# A minibinder on the edge of a grapevine disease resistance protein

The surface covered here belongs to a disease resistance protein from Vitis. It comprises an exposed β-strand edge, a helical N-terminal segment on one side and a sheet face on the other. An 81-residue minibinder lays its second strand along that edge and flanks it with helices. All structures and binding outcomes here are computed, and none comes from an experiment.

Target: MNDPVQVLQALPCLQQLALFRASVVEQMCFETSGFQKLKHLYIGLLMGLKRVNIENGALPQLETLKVGPCPQLEELPLGIRHLTPLTSLEFIDLPEELKLSMIPSKGRNYEIVEHIPNVLFLQRFSRYSTQSLRELAN

Starting binder: SEEEKEVLEEIRKNFIVYDGPNLIVAPLDKLAKLSKETLEKIAKFIDEEARRSRRRGRRRRFRIFESEEEAEEFAERRFRR

Computed backbone of the complex, before any changes:
């Protein structure tokens, strides 16, 4: 099947999900009412992933989202703006253009993430290279 | 049952890790190769087993793996035999 999330998002009690390693999955869609209890999501090592769609009402209790590496990702998922309980958003090895697109007042994607207290940029093999969006804005 | 044995084998072959109702860790390219019907059977099995096991005082793991190798090693330890 093309997107395993389509099946897994119906699980009523799942709180933590890590999906990783794929070369053929190009698109993921988190649908309205999907993952009702999910609090922590990691998606990464998705070398072919180009788009992530997050519908309004998907992931209604999500507190943390960790994404990357996803070198083929073309845009930030605009639906991040719908993830109102999200307190932590972490990007691993995010392309520089997308990182800079989130800079307050300048970036086209700042609106998408402005509600999130902690937005962090990490490098996959270096725990000492963590950078926050707040630091980048300065 | 015969169906349950088949689902367990698919879980093991695809390095699907689960921990009660709360946690799934899985290689996405493995899941993407499964039929929708097979993945639905796996999801239902995990949900049903989690409901049977919830009385057990299982410590909840609050963890997102930082690497594919870490998650694979975790999965392999669970299904090594």
């Amino acid at each position: 099947m093309n997107d395993p999330v389509q099946v897994l998002q119906a699980l009523p009690c799942l709180q933590q999900l890590a999906l990783f390693r794929a070369s053929v999955v190009e698109q993921m869609c988190f649908e309205t009412s999907g993952f009702q209890k999910l609090k922590h999501l990691y998606i990464g090592l998705l070398m072919g992933l180009k788009r992530v769609n997050i519908e309004n009402g998907a992931l209604p209790q999500l507190e943390t989202l960790k994404v990357g590496p996803c070198p083929q990702l073309e845009e930030l998922p605009l639906g991040i703006r719908h993830l109102t309980p999200l307190t932590s958003l972490e990007f691993i090895d995010l392309p520089e253009e997308l990182k800079l697109s989130m800079i307050p007042s300048k970036g086209r994607n700042y609106e998408i993430v402005e509600h999130i207290p902690n937005v962090l940029f990490l490098q996959r093999f270096s725990r000492y290279s963590t950078q926050s969006l707040r630091e980048l804005a300065n | 049952s015969e169906e349950e044995k088949e689902v367990l084998e698919e879980i093991r072959k695809n390095f699907i890790v689960y921990d009660g109702p709360n946690l799934i860790v899985a290689p996405l390219d493995k899941l993407a190769k499964l039929s929708k019907e097979t993945l639905e059977k796996i999801a239902k099995f995990i949900d049903e087993e989690a409901r049977r096991s919830r009385r057990r005082g299982r410590r909840r793991r609050f963890r997102i793996f930082e690497s594919e190798e870490e998650a694979e090693e975790f999965a392999e330890r669970r299904f090594r035999r």

Each candidate carries substitutions in the binder and is compared with the incumbent, the best design so far.

## The N-terminal flank and adjoining strand

Under A32Y/L34I, interaction with the target is predicted to be essentially unaffected. Tyr32 keeps alanine's contact with the target's Pro4 and also reaches Asn2 and Val25, while the Ile34 backbone hydrogen-bonds to Asn2. The binder's Leu28 loses Pro4, which may offset these additions. The starting design remains the incumbent.

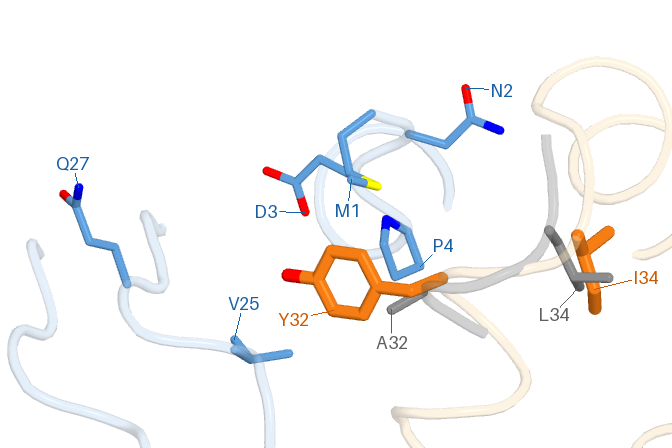
A32Y/L34I near the target's Asn2, Pro4 and Val25, with old side chains gray, new ones orange and target residues blue. These views use one predicted model apiece and draw its polar contacts as dashes; the text follows the consensus of the predictions, so the two can differ.

R54L/S67T brings a predicted gain in complex formation. Arg54, in helix 3, had no lasting partner, whereas leucine rests against the target's Cys13. The binder's Pro21 also meets Cys13 and forms a backbone hydrogen bond with the target's Gln15. Position 67 stays out of contact. Nonpolar cover for the cysteine is a plausible cause, though neither substitution is tested alone. Both are carried forward.

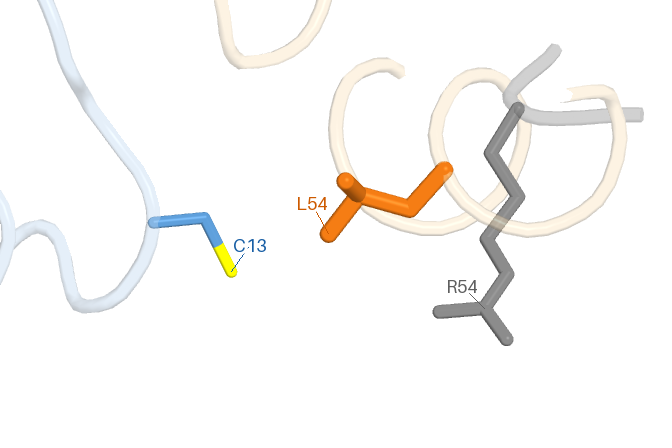
R54L beside the target's Cys13.

The E40I/D47Y/R63A/E66Q candidate is a roughly equivalent binder in the model. Ile40 and Tyr47 inherit their predecessors' contacts with the target's Val7 and Pro12. Ala63 gives up a marginal approach to the target's Gln16, and Gln66 stays clear. The binder repositions, but the more hydrophobic side chains find no new partners, and the incumbent stands.

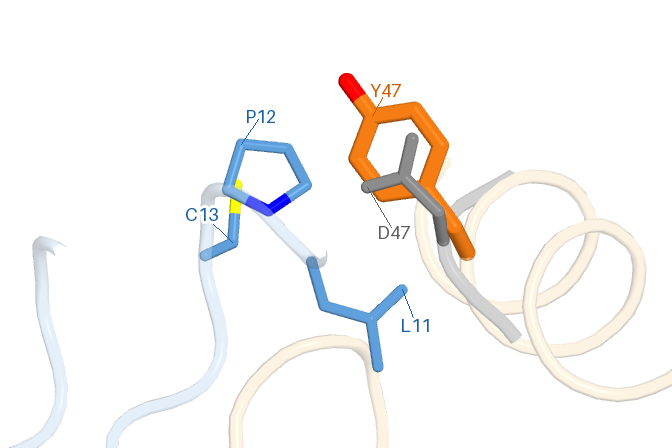
D47Y near the target's Leu11, Pro12 and Cys13.

With L23Q/L31I, predicted association is disfavored relative to the incumbent. Gln23 still lies against the target's Gln16, and Ile31 against Pro4, so the contacts do not explain the decline. A polar group in the strand or a β-branched residue in helix 2 might suit the binder's own fold less well.

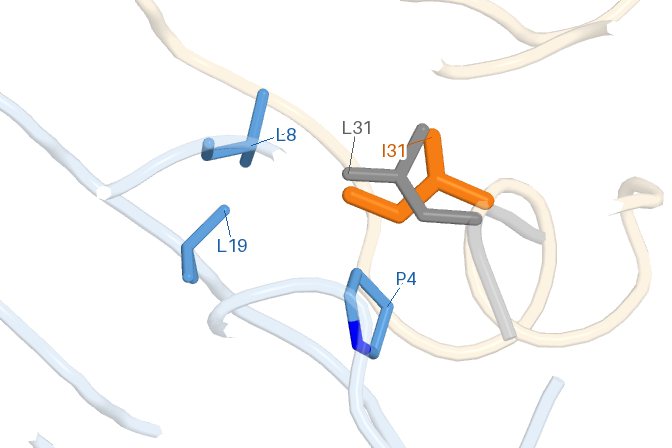
L31I with the target's Pro4, Leu8 and Leu19.

Under L28M/K30F/L39F/R59S, the modelled interaction is strongly disfavored. Met28 keeps most of leucine's hydrophobic site but leaves the target's Val25, and Phe39 adds Leu8 to its contacts with the target's Met1, Pro4 and Val7. Phe30 has no partner, and Ser59 only grazes the target's Gln15. The binder's Ala32 loses Pro4, suggesting that the ring at 39 crowds this flank.

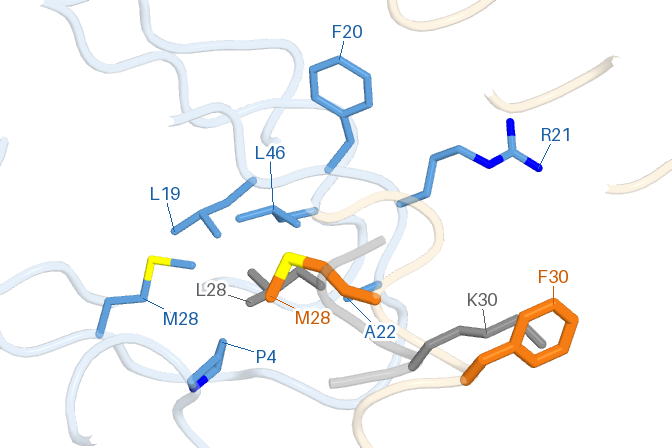
L28M/K30F near the target's Pro4, Leu19 and Ala22.

## Around the target's Arg21 and Pro12

D29N/E68S/A71F/E72D yields a computed loss in complex formation. Asp29 had hydrogen-bonded to the target's Ser23 and the backbone of Arg21, Ser23 and Val24, while Asn29 merely brushes this loop, perhaps because a neutral amide is a poorer acceptor. As the binder moves, Ser68 trades the target's Leu45 for Ile92 and Arg124, and Asp72 switches its salt bridge from Arg21 to Arg124. New packing of Phe71 against the target's Phe20, Tyr42 and Leu45 does not rescue the set.

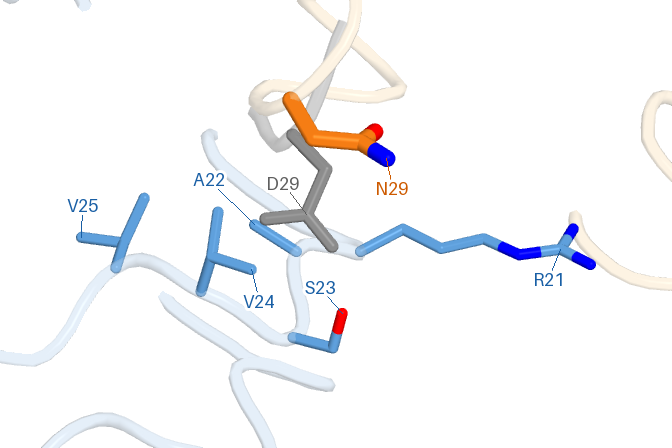
D29N at the target's loop from Arg21 to Val25.

The P27F/A32I/D47E/I64V candidate is predicted to bind about as well as the incumbent. Phe27 extends from the target's Phe20 to Arg21, and Ile32 gains Val25 but loses a backbone bond to Met1. Glu47 keeps the target's Pro12, and Val64 remains out of contact. In the altered placement, the binder's Asp29 exchanges its Ser23 bonds for a salt bridge to Arg21. Gains and losses appear to cancel, and nothing is adopted.

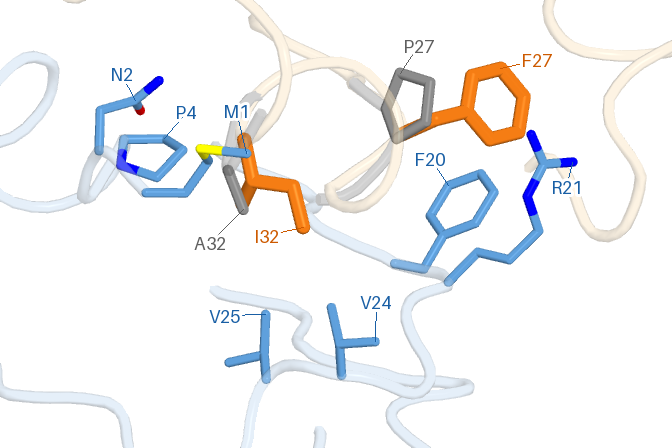
A32I/P27F with the target's Pro4, Phe20, Arg21 and Val25.

For D47T/E72D, association is expected to be less favorable. Thr47 leaves the target's Pro12 and scarcely reaches Leu11, while Asp72 loses the salt bridge to the target's Arg21, and the binder settles differently. Both candidates with Asp72 lack that bridge, suggesting that it needs glutamate's length.

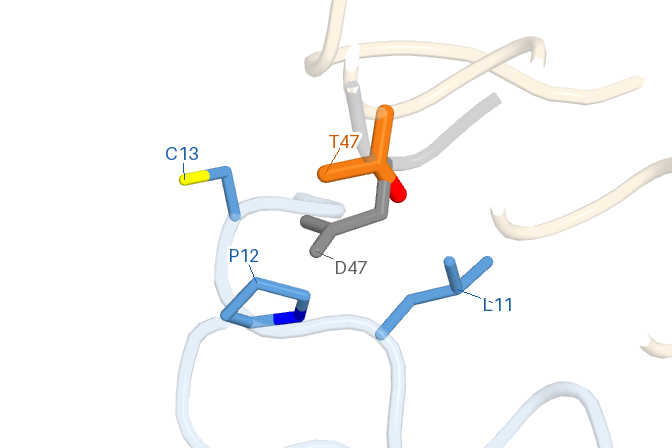
D47T near the target's Leu11 and Pro12.

Under P21F/L39F, the predicted interaction is much weaker. Phe21 abandons proline's contact with the target's Cys13 and its backbone bond to Gln15. Phe39 again reaches the target's Leu8, while the binder's Ala32 again loses Pro4 and Asp29 sheds hydrogen bonds. The repetition casts suspicion on L39F without isolating it.

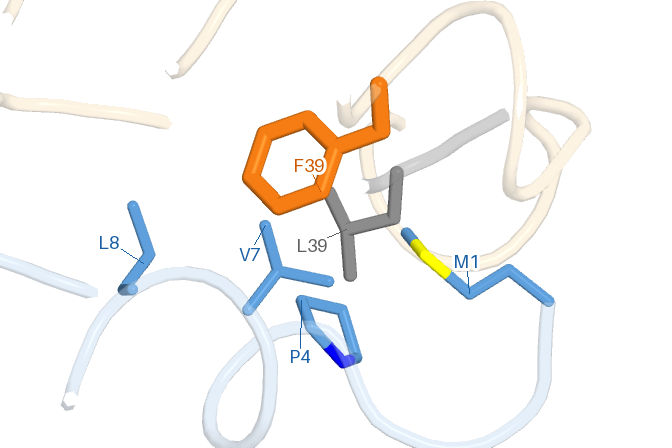
L39F among the target's Met1, Pro4, Val7 and Leu8.

E66D/A75I produces a modelled loss in complex formation. Asp66 gains a salt bridge to the target's Lys66, and Ile75 presses against Phe20, which alanine only skimmed. However, the binder's Val25 loses Phe20, Pro21 loses Cys13 and Leu39 loses Met1. The new contacts may come at the expense of the existing fit.

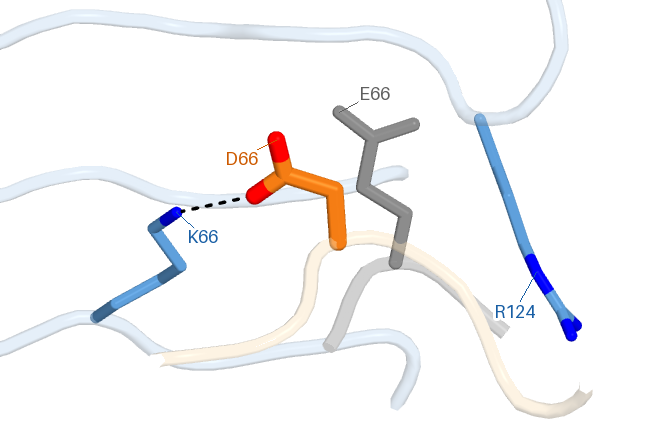
E66D near the target's Lys66 and Arg124.

## The paired strands and their borders

The P27N/I64P candidate is a stronger predicted binder than the incumbent. Position 27, at the strand's end, moves from the target's Phe20 to Arg21, and Pro64 lightly approaches Gln16, where isoleucine had no partner. The strand pairing also slides: the binder's Pro21 takes over the backbone bond to Gln16 from Asn22, and Leu23 meets the target's Leu14. Relocating a proline may change which backbone shapes are accessible, but the contacts give no clear cause. Both substitutions enter the incumbent.

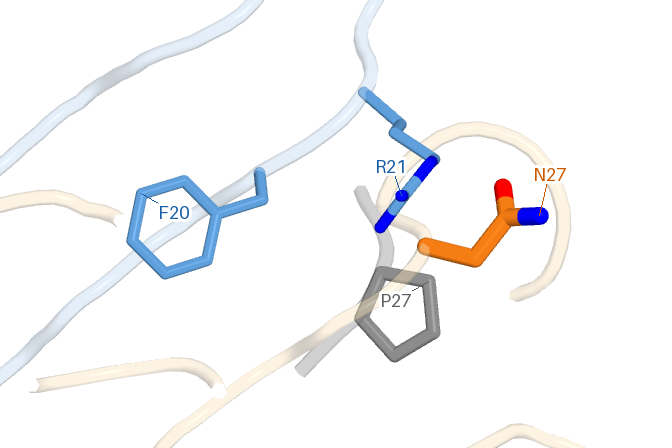
P27N beside the target's Phe20 and Arg21.

With D29L/R51Y/R63S/F65W, computed association falls far below the incumbent's. Leu29 retains the backbone bond to the target's Arg21, but its side chain cannot reproduce aspartate's hydrogen bonds along Ser23 to Val25. Tyr51 loses the target's Cys13, Ser63 loses slight contacts with Gln16 and His40, and Trp65 loses phenylalanine's seat on Gln16, Ala18 and Tyr42. Any of these could contribute.

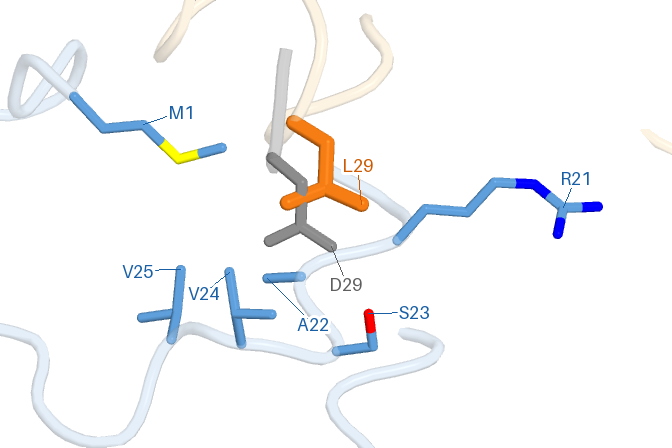
D29L at the target's loop from Arg21 to Val25.

Under N22L/N27F, the interaction is predicted to be disfavored. Asn22 only leaned on the target's Gln16, whereas Leu22 takes over the backbone bonds to Gln15 and Gln16 from the binder's Pro21, returning the strand toward its earlier alignment. Phe27 adds the target's Phe20. Since Phe27 also appeared in an even outcome, leucine beside these polar glutamines may be the liability, although the backgrounds differ.

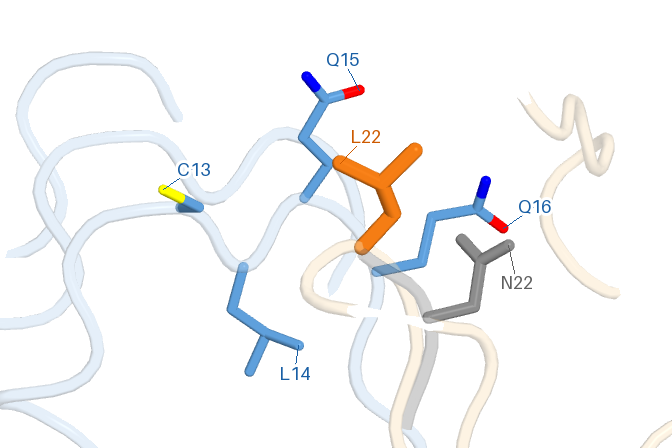
N22L alongside the target's Cys13 to Gln16.

L23R/I24E/L28F/A50Q causes a large predicted loss in complex formation. The model cannot place this binder reliably, so its new contacts are unknown. In the incumbent, Leu23 covers the target's Leu14 and Leu17, Ile24 covers Ala18 and Phe20, Leu28 sits among Pro4, Leu19, Ala22 and Val25, and Ala50 skirts Cys13. Burying charges in this nonpolar seam is probably costly, and Phe28 may be too bulky.

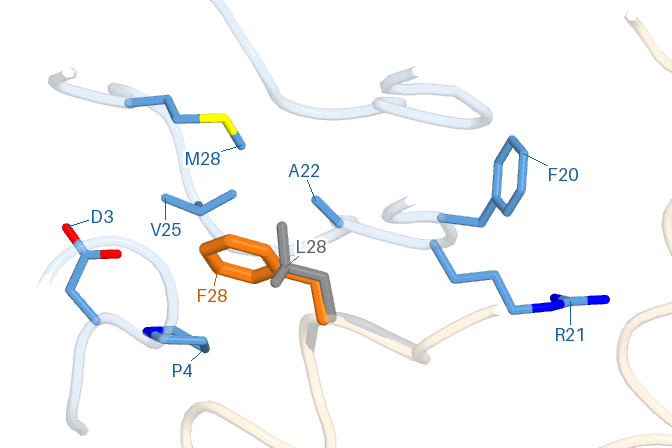
L28F near the target's Pro4, Ala22, Val25 and Met28.

The D47E/E66Y candidate is a weaker binder by prediction. Glu47 preserves the contact with the target's Pro12, but Tyr66 loses a backbone hydrogen bond to the target's Lys66. A new salt bridge from the binder's Glu72 to Arg124 does not compensate. D47E was tolerated in an earlier combination, which points tentatively to Tyr66.

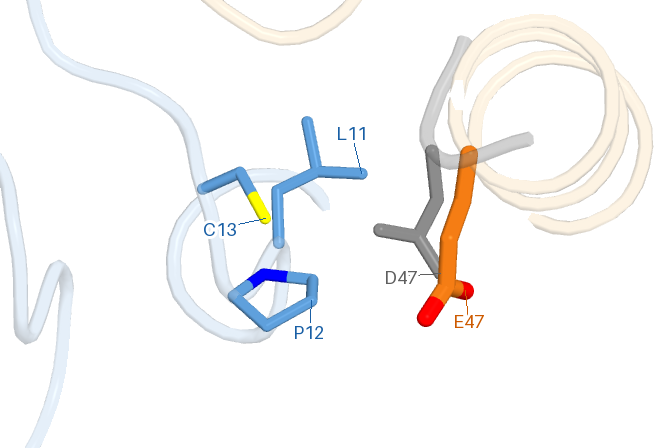
D47E near the target's Leu11, Pro12 and Cys13.

For P21R/L31Y, modelled association is heavily disfavored. Arg21 in the binder keeps proline's backbone bonds to the target's Gln15 and Gln16, and Tyr31 reaches beyond Pro4 to Leu8. Meanwhile the binder's Ala32 loses Pro4, and both Ala32 and Leu34 lose backbone bonds to Met1. The ring may wedge this flank open, or the loop may need proline's rigidity.

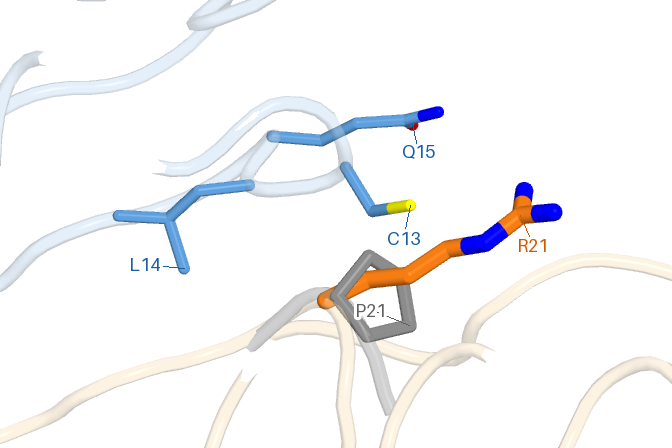
P21R beside the target's Cys13, Leu14 and Gln15.

## The sheet face and central seam

Under K13E/S53E/E68M/F74Y, the predicted interaction is favored. Glu68, in helix 4, met only the target's Tyr42, whereas methionine spreads across Phe20, Tyr42, Lys66, Val67 and Ile92. A flexible, uncharged chain plausibly suits this largely nonpolar patch. Positions 13, 53 and 74 stay clear of the target but could act through the fold. The strand also returns to its earlier alignment, so neither alignment is consistently superior. The whole set is carried forward.

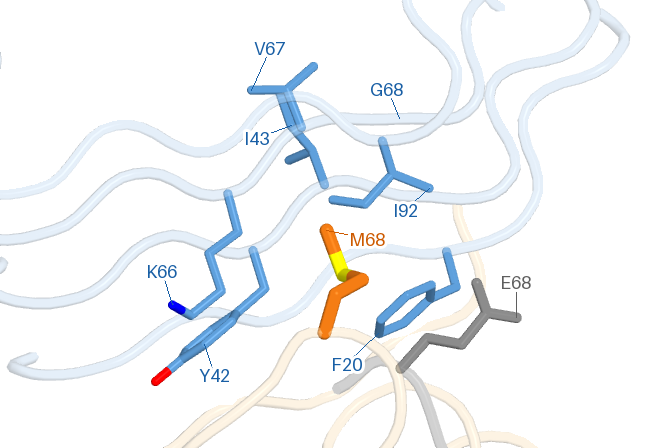
E68M among the target's Phe20, Tyr42, Lys66, Val67 and Ile92.

A43D/E76P leads to a severe computed loss in complex formation, and no dependable arrangement emerges. Ala43 had rested against the target's Leu11, and Glu76 had formed a salt bridge with its Arg21. Aspartate would bring charge against a hydrocarbon surface, while proline would remove the bridge and probably distort helix 4.

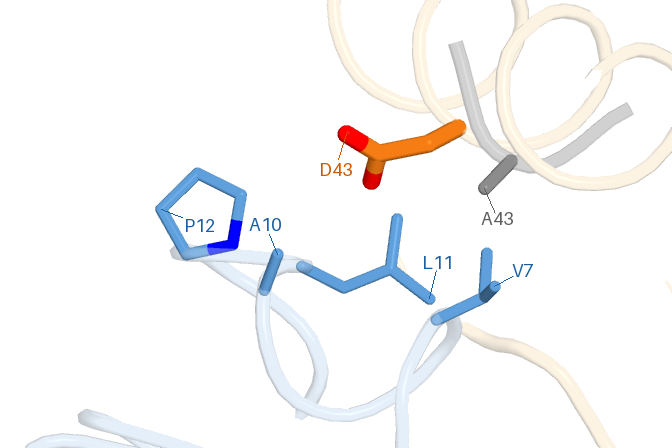
A43D, laid onto the earlier design's pose, near the target's Val7, Ala10, Leu11 and Pro12.

The I24V/A26S/K36H/E40D candidate is expected to bind more weakly than the incumbent. Val24 slips from the target's Leu14 and Leu17 to Ala18 and Phe20, losing its backbone pairing. Ser26 exchanges backbone bonds with the target's Ala18 and Phe20 for a bond to Arg21. His36 adds the target's Val7 to its Met1 contact, while the shorter Asp40 nearly loses Val7. Poorer filling of the seam is a possible cause.

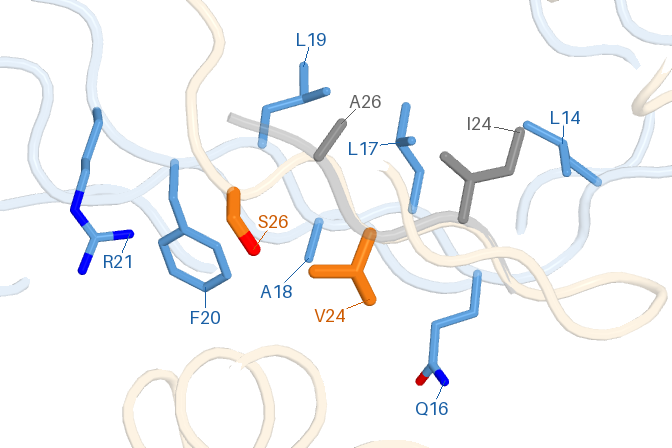
I24V/A26S along the target's strand, with Leu14, Leu17, Ala18 and Phe20.

## What the surface asks of a binder

The best design combines R54L/S67T, P27N/I64P and K13E/S53E/E68M/F74Y. It is predicted to bind far better than the start, with a confidently modelled interface.

Final binder: SEEEKEVLEEIRENFIVYDGPNLIVANLDKLAKLSKETLEKIAKFIDEEARRELRRGRRRRFRPFETMEEAEEYAERRFRR

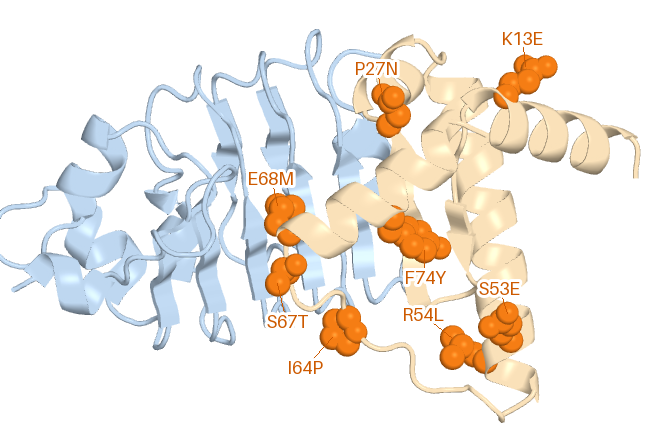
The final complex, with the target pale blue, the binder pale orange and side chains that differ from the start as orange spheres.

The predictions favor a binder strand, from positions 22 to 26, whose backbone pairs with the target's Gln16, Ala18 and Phe20, with Pro21 before it and Asn27 after it. Aliphatic residues suit the seam and N-terminal flank: Ile24 against the target's Leu14 and Leu17, Leu28, Leu31 and Leu39 around its Pro4, and a small Ala43 against its Leu11. The favored combinations also place Leu54 on the target's Cys13, and Pro64, Phe65 and Met68 across the sheet face near its His40 and Tyr42.

Acidic side chains fit where polar partners are available: Asp29 at the target's Ser23 loop, and Glu72 and Glu76 toward its Arg124 and Arg21. The predictions argue against charges in the nonpolar seam or at 43, aromatic rings at 28, 31 or 39, replacing Pro21 or Asp29, shortening Glu72, and proline at 76. Because every substitution was tried with others, these preferences are inferences from combinations.